Target, a VRR-NUC domain-containing protein from Bacillales: MTESQIENYLKQEIEKLNGLCLKFVSPGNKGVPDRIIILPNGNVVFAELKNGKQGRLSALQVRMQAVLKRLKCRTYVLTTKTEVDKLIAELRVEL

Starting nanobody, numbered sequentially along its chain: QVQLVESGGGLVQAGGSLRLSCAASRRSSSIGAMAWFRQAPGKEREFVAKIDWLDGSTTYGDSVKGRFTISRDNAEYLVYLQMDSLKPEDTAVYYCAARLGTFYRTSPEAFYYWGQGTQVTVSS

Structure prediction before any mutation:
């Protein structure tokens, strides 16, 4: 699957959980994750989408994810449909 | 998909040391953390140690803090557990586990992939 296909699949699966999967944009802050996920229980999760064969995090993305982790935020790098399915299963159990 | 292989278990006298290793069969930027759990006969699976893959930060269970050290070889997705000052109560099957993403929870339900386990026996 392409990165765009994985991203669209993630969005659709989150919407089935009655959540939001929004494009995350922060002008002036390069390297923010692609998506912010907001769930009905109030939990917030960040996700970066990469193609499994060619996708690597940039240095800016790595630094931003480290900052988010230090702030106790859940962050994911998702490269396949199977990885999206595992995240969805985890989130579903928590609802 | 991801398979975890533990090694390094065995029999050791109290006060001794062992080093466990865990290798992931598939290298992926998606693994966010790896951990060790243990299960003694008749007891529930207990959290031992976790290492977050992005920044190398570590978390330890209270019963092993100060005695055990988790470390990694980031390039190879290898994780080690150095166990020092071993006690008979450390006797258990030790399991390697991994998850996608970062998360502060250390319960078994927070981990996606599990190894088959390696026996550690500490004699008095």
């Amino acid at each position: 699957m392409t990165e765009s296909q994985i991203e669209n699949y993630l969005k659709q699966e989150i919407e089935k959980l009655n959540g939001l999967c929004l494009k995350f944009v922060s002008p002036g802050n390069k390297g923010v994750p692609d998506r912010i996920i907001i769930l009905p229980n109030g939990n917030v999760v960040f996700a970066e989408l990469k193609n499994g064969k060619q996708g690597r995090l940039s240095a800016l993305q790595v630094r931003m994810q480290a900052v988010l982790k230090r702030l106790k935020c859940r962050t994911y790098v998702l490269t396949t449909k199977t990885e999206v399915d595992k995240l969805i299963a985890e989130l579903r159990v928590e609802l | 998909q991801v398979q975890l292989v533990e090694s390094g278990g065995g029999l050791v006298q109290a006060g001794g040391s062992l080093r466990l290793s865990c290798a992931a069969s598939r290298r992926s930027s998606s693994i966010g953390a790896m951990a060790w759990f243990r299960q003694a006969p008749g007891k529930e699976r207990e959290f031992v140690a976790k290492i977050d893959w992005l920044d190398g930060s570590t978390t330890y269970g209270d019963s092993v803090k100060g005695r055990f050290t988790i470390s990694r070889d980031n390039a190879e997705y290898l994780v080690y557990l150095q166990m020092d000052s071993l006690k008979p109560e450390d006797t258990a099957v030790y399991y390697c586990a991994a998850r996608l993403g970062t998360f502060y929870r250390t319960s078994p339900e927070a981990f996606y992939y599990w190894g088959q386990g390696t026996q550690v026996t500490v004699s008095s």

The site spans a target helix carrying Q65 and K69, a strand from T75 to V77, and a second helix carrying E83, K86 and E90. The binder meets it with all three CDR loops. All structures and binding outcomes here are computational predictions, and none has been measured in the laboratory.

## Round 1: positions 102 and 103

Two CDR3 residues change: T to F at position 102 and F to Q at position 103. T102 hydrogen-bonds to target C73 and T75, and F103 lies against target R74. The modelled interaction gets much weaker, and no reliable binding pose emerges. Phenylalanine cannot make threonine's side-chain hydrogen bonds, though either substitution could be responsible.

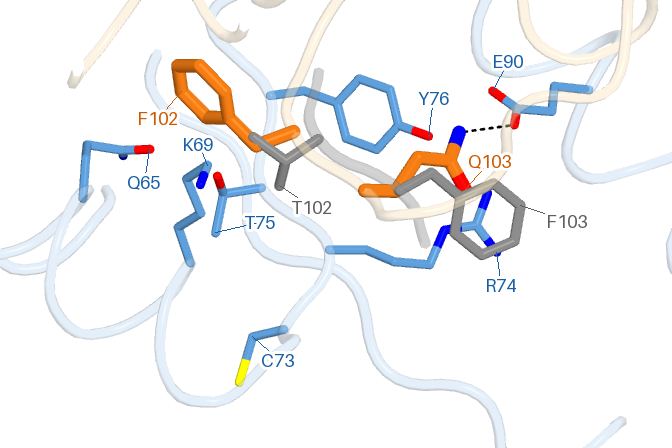
F102 and Q103 near target R74 and T75, with old side chains gray, new ones orange and target residues blue. Each close-up shows one of several predicted models, with close polar atoms joined by dashes; a bond that most other predictions lack is treated as absent in the text.

## Round 2: positions 55 and 57

CDR2 takes D to I at position 55 and S to R at position 57. D55 forms a salt bridge with target K69, and S57 hydrogen-bonds to it. The pair falls far behind in the prediction, with no dependable pose. Removing a negative charge and adding a positive one probably suits this lysine poorly.

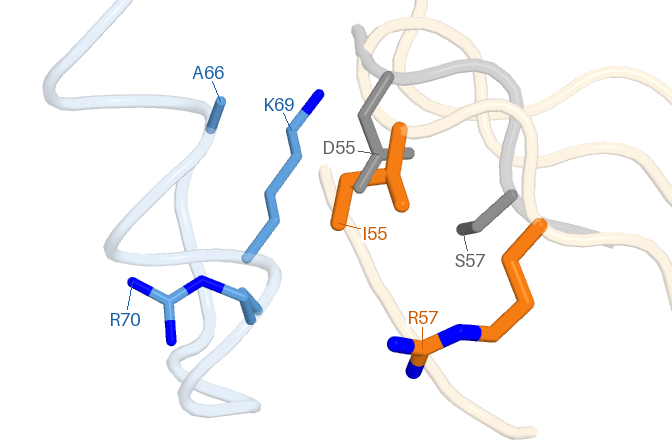
The I55 and R57 substitutions with target A66, K69 and R70.

## Round 3: position 30

The substitution is S to I at position 30, where the CDR1 serine hydrogen-bonds to target E83 and the V77 backbone. A large predicted loss follows, leaving the pose uncertain. Isoleucine is bulkier and lacks a hydroxyl, so the spot probably needs a small polar group.

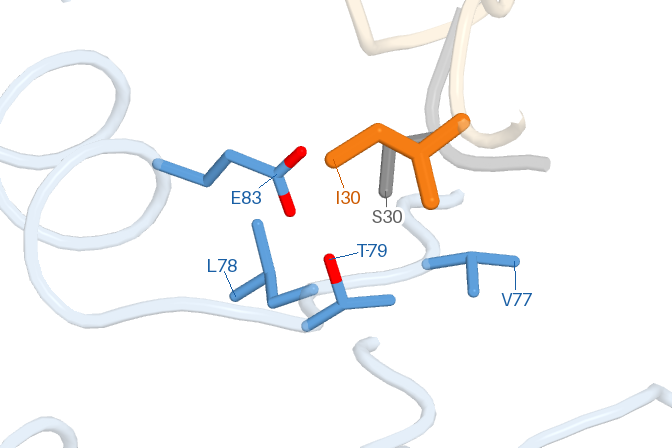
The I30 variant, overlaid on the earlier pose, near target V77 and E83.

## Round 4: position 112

In CDR3, the change is Y to R at position 112. The tyrosine rests on target K86 and E90 and hydrogen-bonds to the latter. Arginine is strongly disfavored by the calculation, which cannot place the binder reliably. It could pair with E90, but its charge may be unwelcome beside K86.

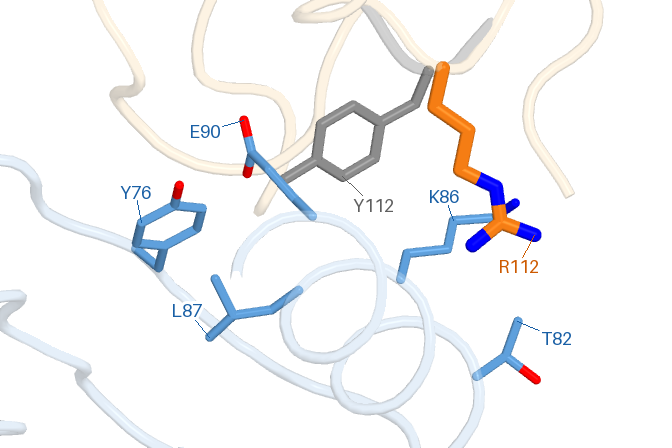
The R112 variant, overlaid on the earlier pose, near target K86 and E90.

## Round 5: positions 52 and 54

This round combines D to Q at position 52 with L to V at position 54. D52 makes a salt bridge to target K69, while L54 contacts target Q65. The combination is expected to reduce affinity sharply and yields no trustworthy pose. Losing the charge, shortening the hydrophobic side chain, or both may be the cause.

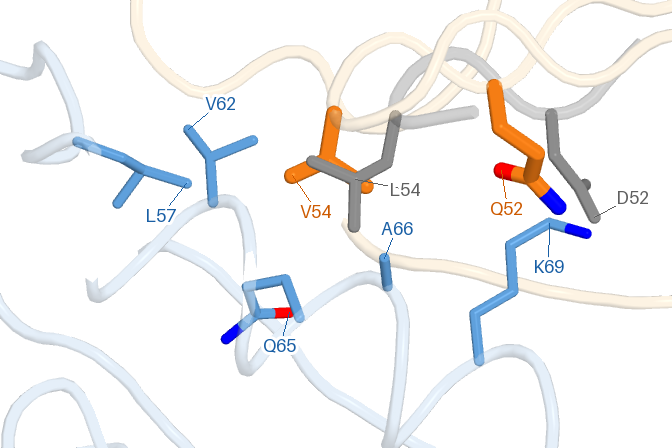
The Q52 and V54 substitutions with target Q65 and K69.

## Round 6: positions 54 and 103

The substitutions are L to I at position 54, which contacts target Q65, and F to Y at position 103, which contacts target R74. The modelled interaction gets stronger, and both enter the running best. I54 reaches target V62, Q65, A66 and K69, while Y103 stays on R74. Isoleucine's branching may fit the helix better, though its contribution is not isolated.

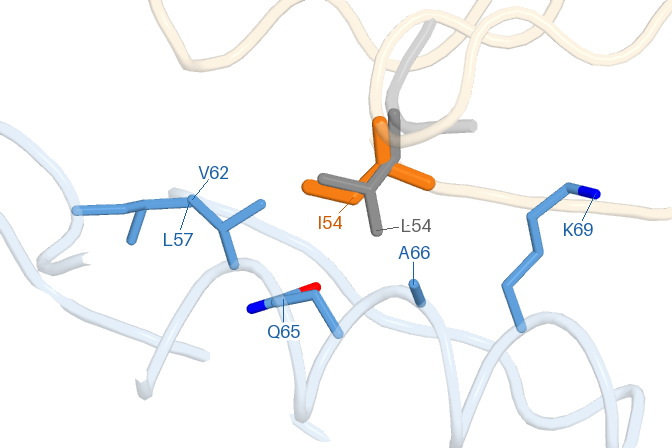
The I54 substitution with target V62, Q65, A66 and K69.

## Round 7: positions 110 and 112

Next come A to T at position 110 and Y to F at position 112. A110 only grazes target E90, to which Y112 hydrogen-bonds. The predicted loss is large, and no clear pose remains. Phenylalanine lacks the hydroxyl for that bond, although the added bulk of threonine may also matter.

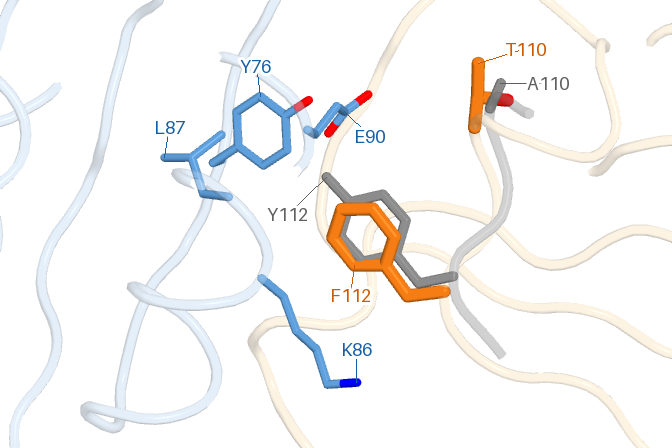
The T110 and F112 substitutions with target K86 and E90.

## Round 8: positions 28 and 112

Here S to R at position 28 accompanies Y to H at position 112. S28 brushes target E83, and Y112 contacts target K86 and E90. The pair comes out ahead in the prediction and is carried forward. H112 keeps the hydrogen bond to E90, R28 finds no stable partner, and binder S30 and T102 lose hydrogen bonds to the target backbone. These contacts do not explain the gain.

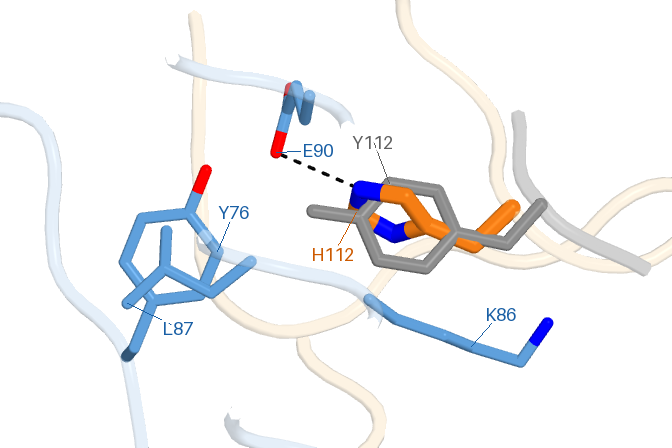
The H112 substitution with target K86 and E90.

## Round 9: positions 30 and 103

The binder receives S to N at position 30 and Y to G at position 103. S30 hydrogen-bonds to target E83, and Y103 leans on target R74. The calculation disfavors this variant. N30 keeps the E83 bond and adds contacts with target V77 and T79, but G103 leaves R74. The missing ring is the likelier cost.

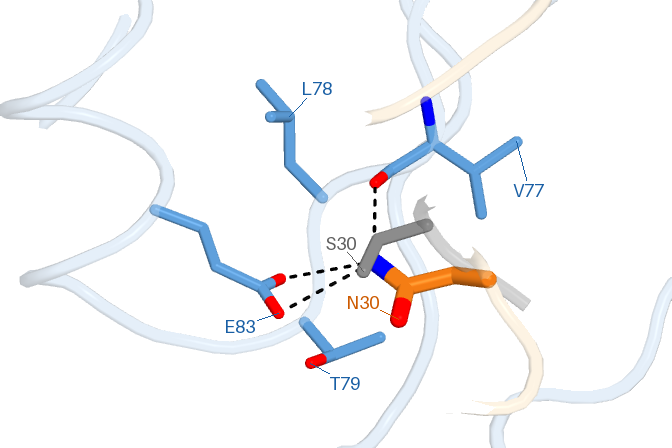
The N30 substitution with target V77, T79 and E83.

## Round 10: positions 104 and 112

CDR3 takes Y to A at position 104 and H to Y at position 112. Y104 skims target K72, and H112 hydrogen-bonds to target E90. The modelled interaction becomes far weaker, with no settled pose. Since earlier designs accommodate Y112, one possibility is that Y104 supports the loop's shape.

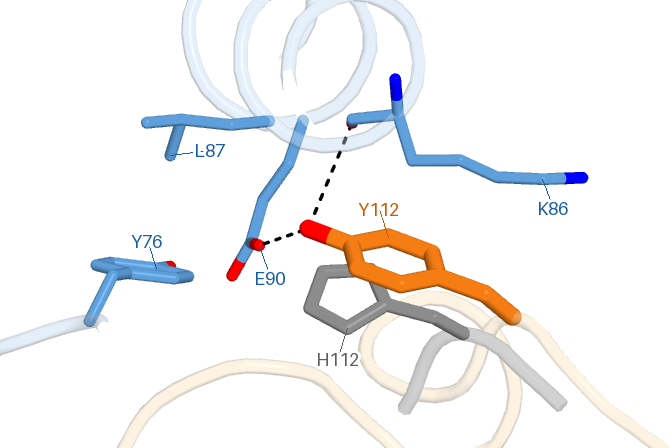
The Y112 substitution with target Y76, K86 and E90.

## Round 11: positions 54 and 101

This variant has I to K at position 54 and G to S at position 101. I54 sits on the target helix from V62 to K69, while G101 lightly touches target T75 and Y76. The variant trails far behind in the prediction and lacks a reliable pose. The new lysine may repel target K69, and serine may crowd the strand.

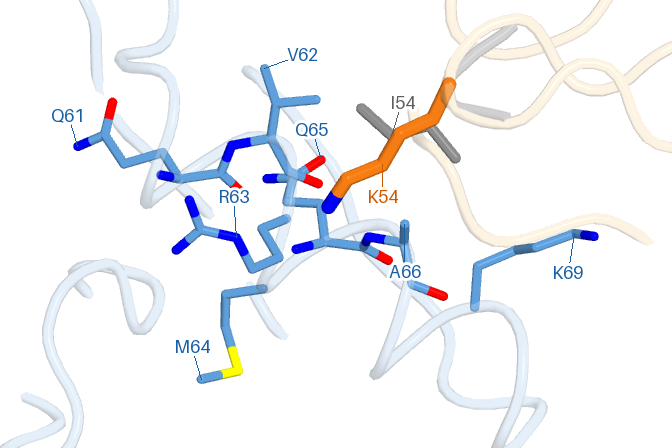
The K54 variant, overlaid on the earlier pose, near target V62, Q65 and K69.

## Round 12: positions 54 and 103

The changes are I to L at position 54, on the same helix, and Y to N at position 103, against target R74. A steep drop in affinity is expected. L54 retains only target Q65 and A66, and N103 trades R74 for a hydrogen bond to target E90. Binder T102 regains bonds to the target backbone, while binder R105 approaches the like-charged R74. Lost packing at both positions plausibly outweighs the new hydrogen bonds.

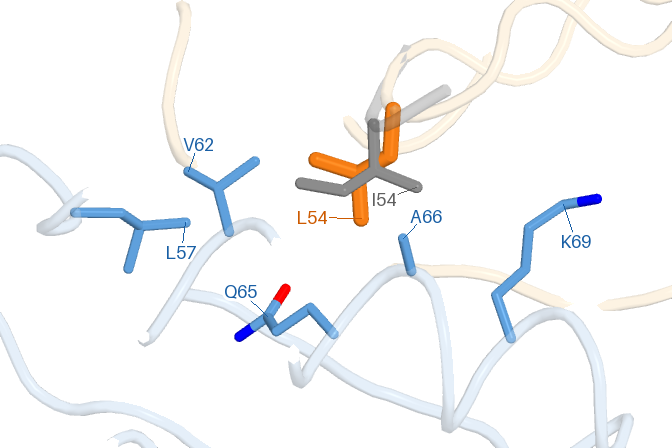
The L54 substitution with target V62, Q65, A66 and K69.

## Round 13: position 29

CDR1 takes S to I at position 29, where serine hydrogen-bonds to the backbone of target G55. The result is a predicted gain, and I29 joins the running best. It nestles against target K50, G55, V77 and T79, while binder T102 recovers a bond to the target T75 backbone. Burying this largely nonpolar patch appears to be worth more than the serine's hydrogen bond.

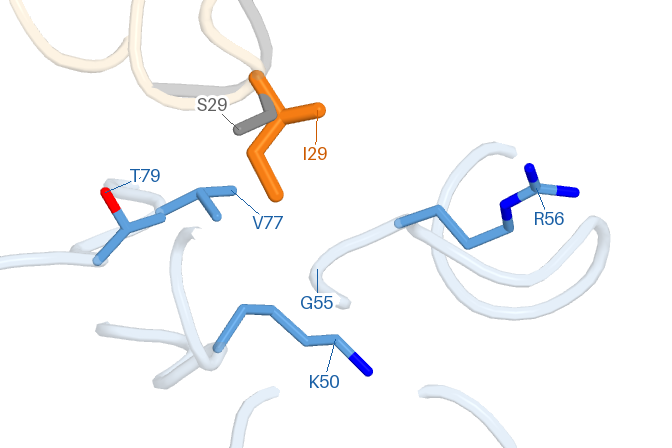
The I29 substitution with target K50, G55, V77 and T79.

## Round 14: positions 55 and 100

The substitutions are D to K at position 55 and L to K at position 100. D55 pairs with target K69, and L100 lies against target Y76, E83 and K86. The calculation heavily disfavors the changes and finds no dependable pose. Each puts a positive charge near a target lysine, probably while sacrificing a salt bridge or hydrophobic packing.

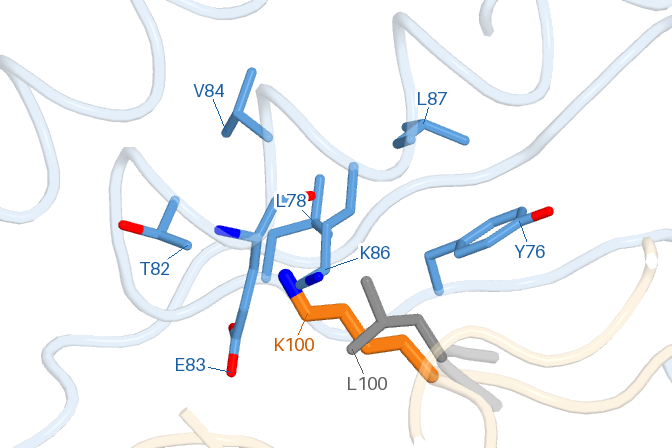
The K100 variant, overlaid on the earlier pose, near target Y76, E83 and K86.

## Round 15: position 103

The single change is Y to R at position 103, whose ring rests on target R74. The modelled interaction gets weaker. R103 forms salt bridges with target E90 and E94 but remains against the like-charged R74, and binder I29 loses touch with target G55. An aromatic ring seems a better partner for R74 than another arginine.

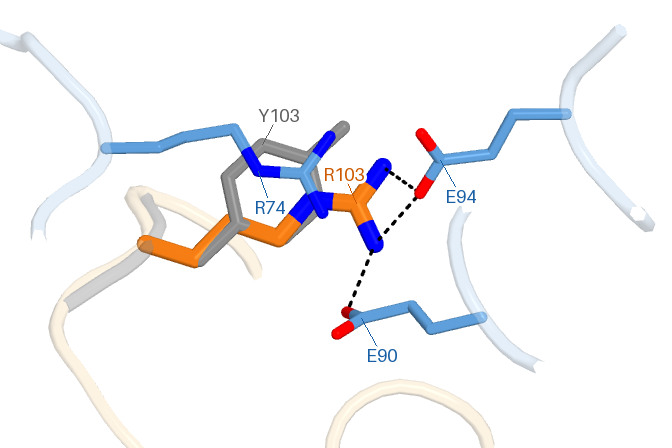
The R103 substitution with target R74, E90 and E94.

## Round 16: positions 29 and 55

This round pairs I to M at position 29 with D to N at position 55. I29 covers the patch around target V77, and D55 makes its salt bridge to target K69. The predicted loss is large. M29 keeps the patch except G55, but N55 scarcely reaches K69. Binder S57 loses its bond to that lysine, and the binder's own K50 comes close to it. The missing negative charge is the likelier cause.

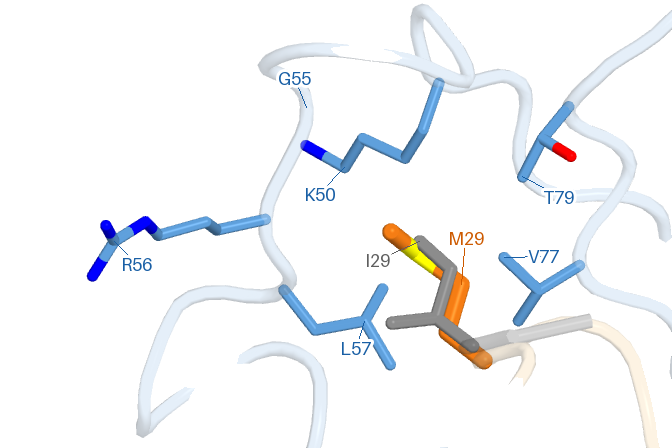
The M29 substitution with target K50, G55, V77 and T79.

## Round 17: positions 99 and 112

CDR3 takes R to Q at position 99 and H to Y at position 112. R99 hydrogen-bonds to target Y76 and forms a salt bridge with target E90, to which H112 also bonds. The variant comes out far behind in the prediction. Q99 has no lasting contact, and Y112 shifts to target T82 and K86. Releasing both links to E90 probably costs more than new bonds elsewhere repay.

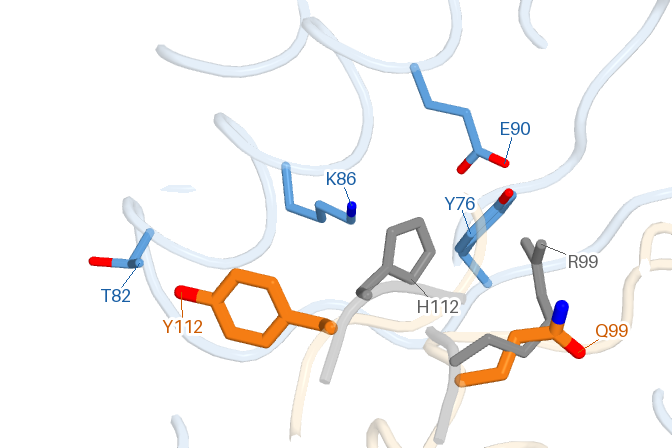
The Q99 and Y112 substitutions with target Y76, T82, K86 and E90.

## What the target wants

The overall best is the design from round 13: QVQLVESGGGLVQAGGSLRLSCAASRRRISIGAMAWFRQAPGKEREFVAKIDWIDGSTTYGDSVKGRFTISRDNAEYLVYLQMDSLKPEDTAVYYCAARLGTYYRTSPEAFHYWGQGTQVTVSS

It carries R28, I29, I54, Y103 and H112, and comes out far ahead of the start in the prediction. Its interface is modelled with confidence, and R28 now forms a salt bridge with target E83.

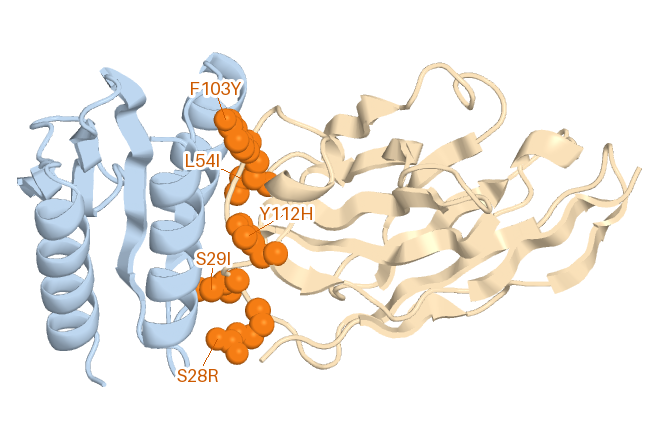
The final complex, with the target pale blue, the binder pale orange and the changed side chains as orange spheres.

The predictions favor isoleucine at binder positions 29 and 54, covering the target's V77 patch and V62 to K69 helix. They favor aspartates at 52 and 55 with serine at 57 around target K69, and a small polar residue at 30 for target E83. In CDR3, the preferred design keeps L100 against target Y76, T102 bonded to the strand, and an aromatic ring at 103 on target R74. Binder R99 and a hydrogen-bonding ring at 112 engage target E90.

Many of these preferences rest on paired substitutions, so individual contributions remain uncertain. The calculations generally argue against adding positive charge beside target K69, R74 or K86, removing the charges that form the starting salt bridges, or placing hydrophobic bulk at binder positions 30 and 102.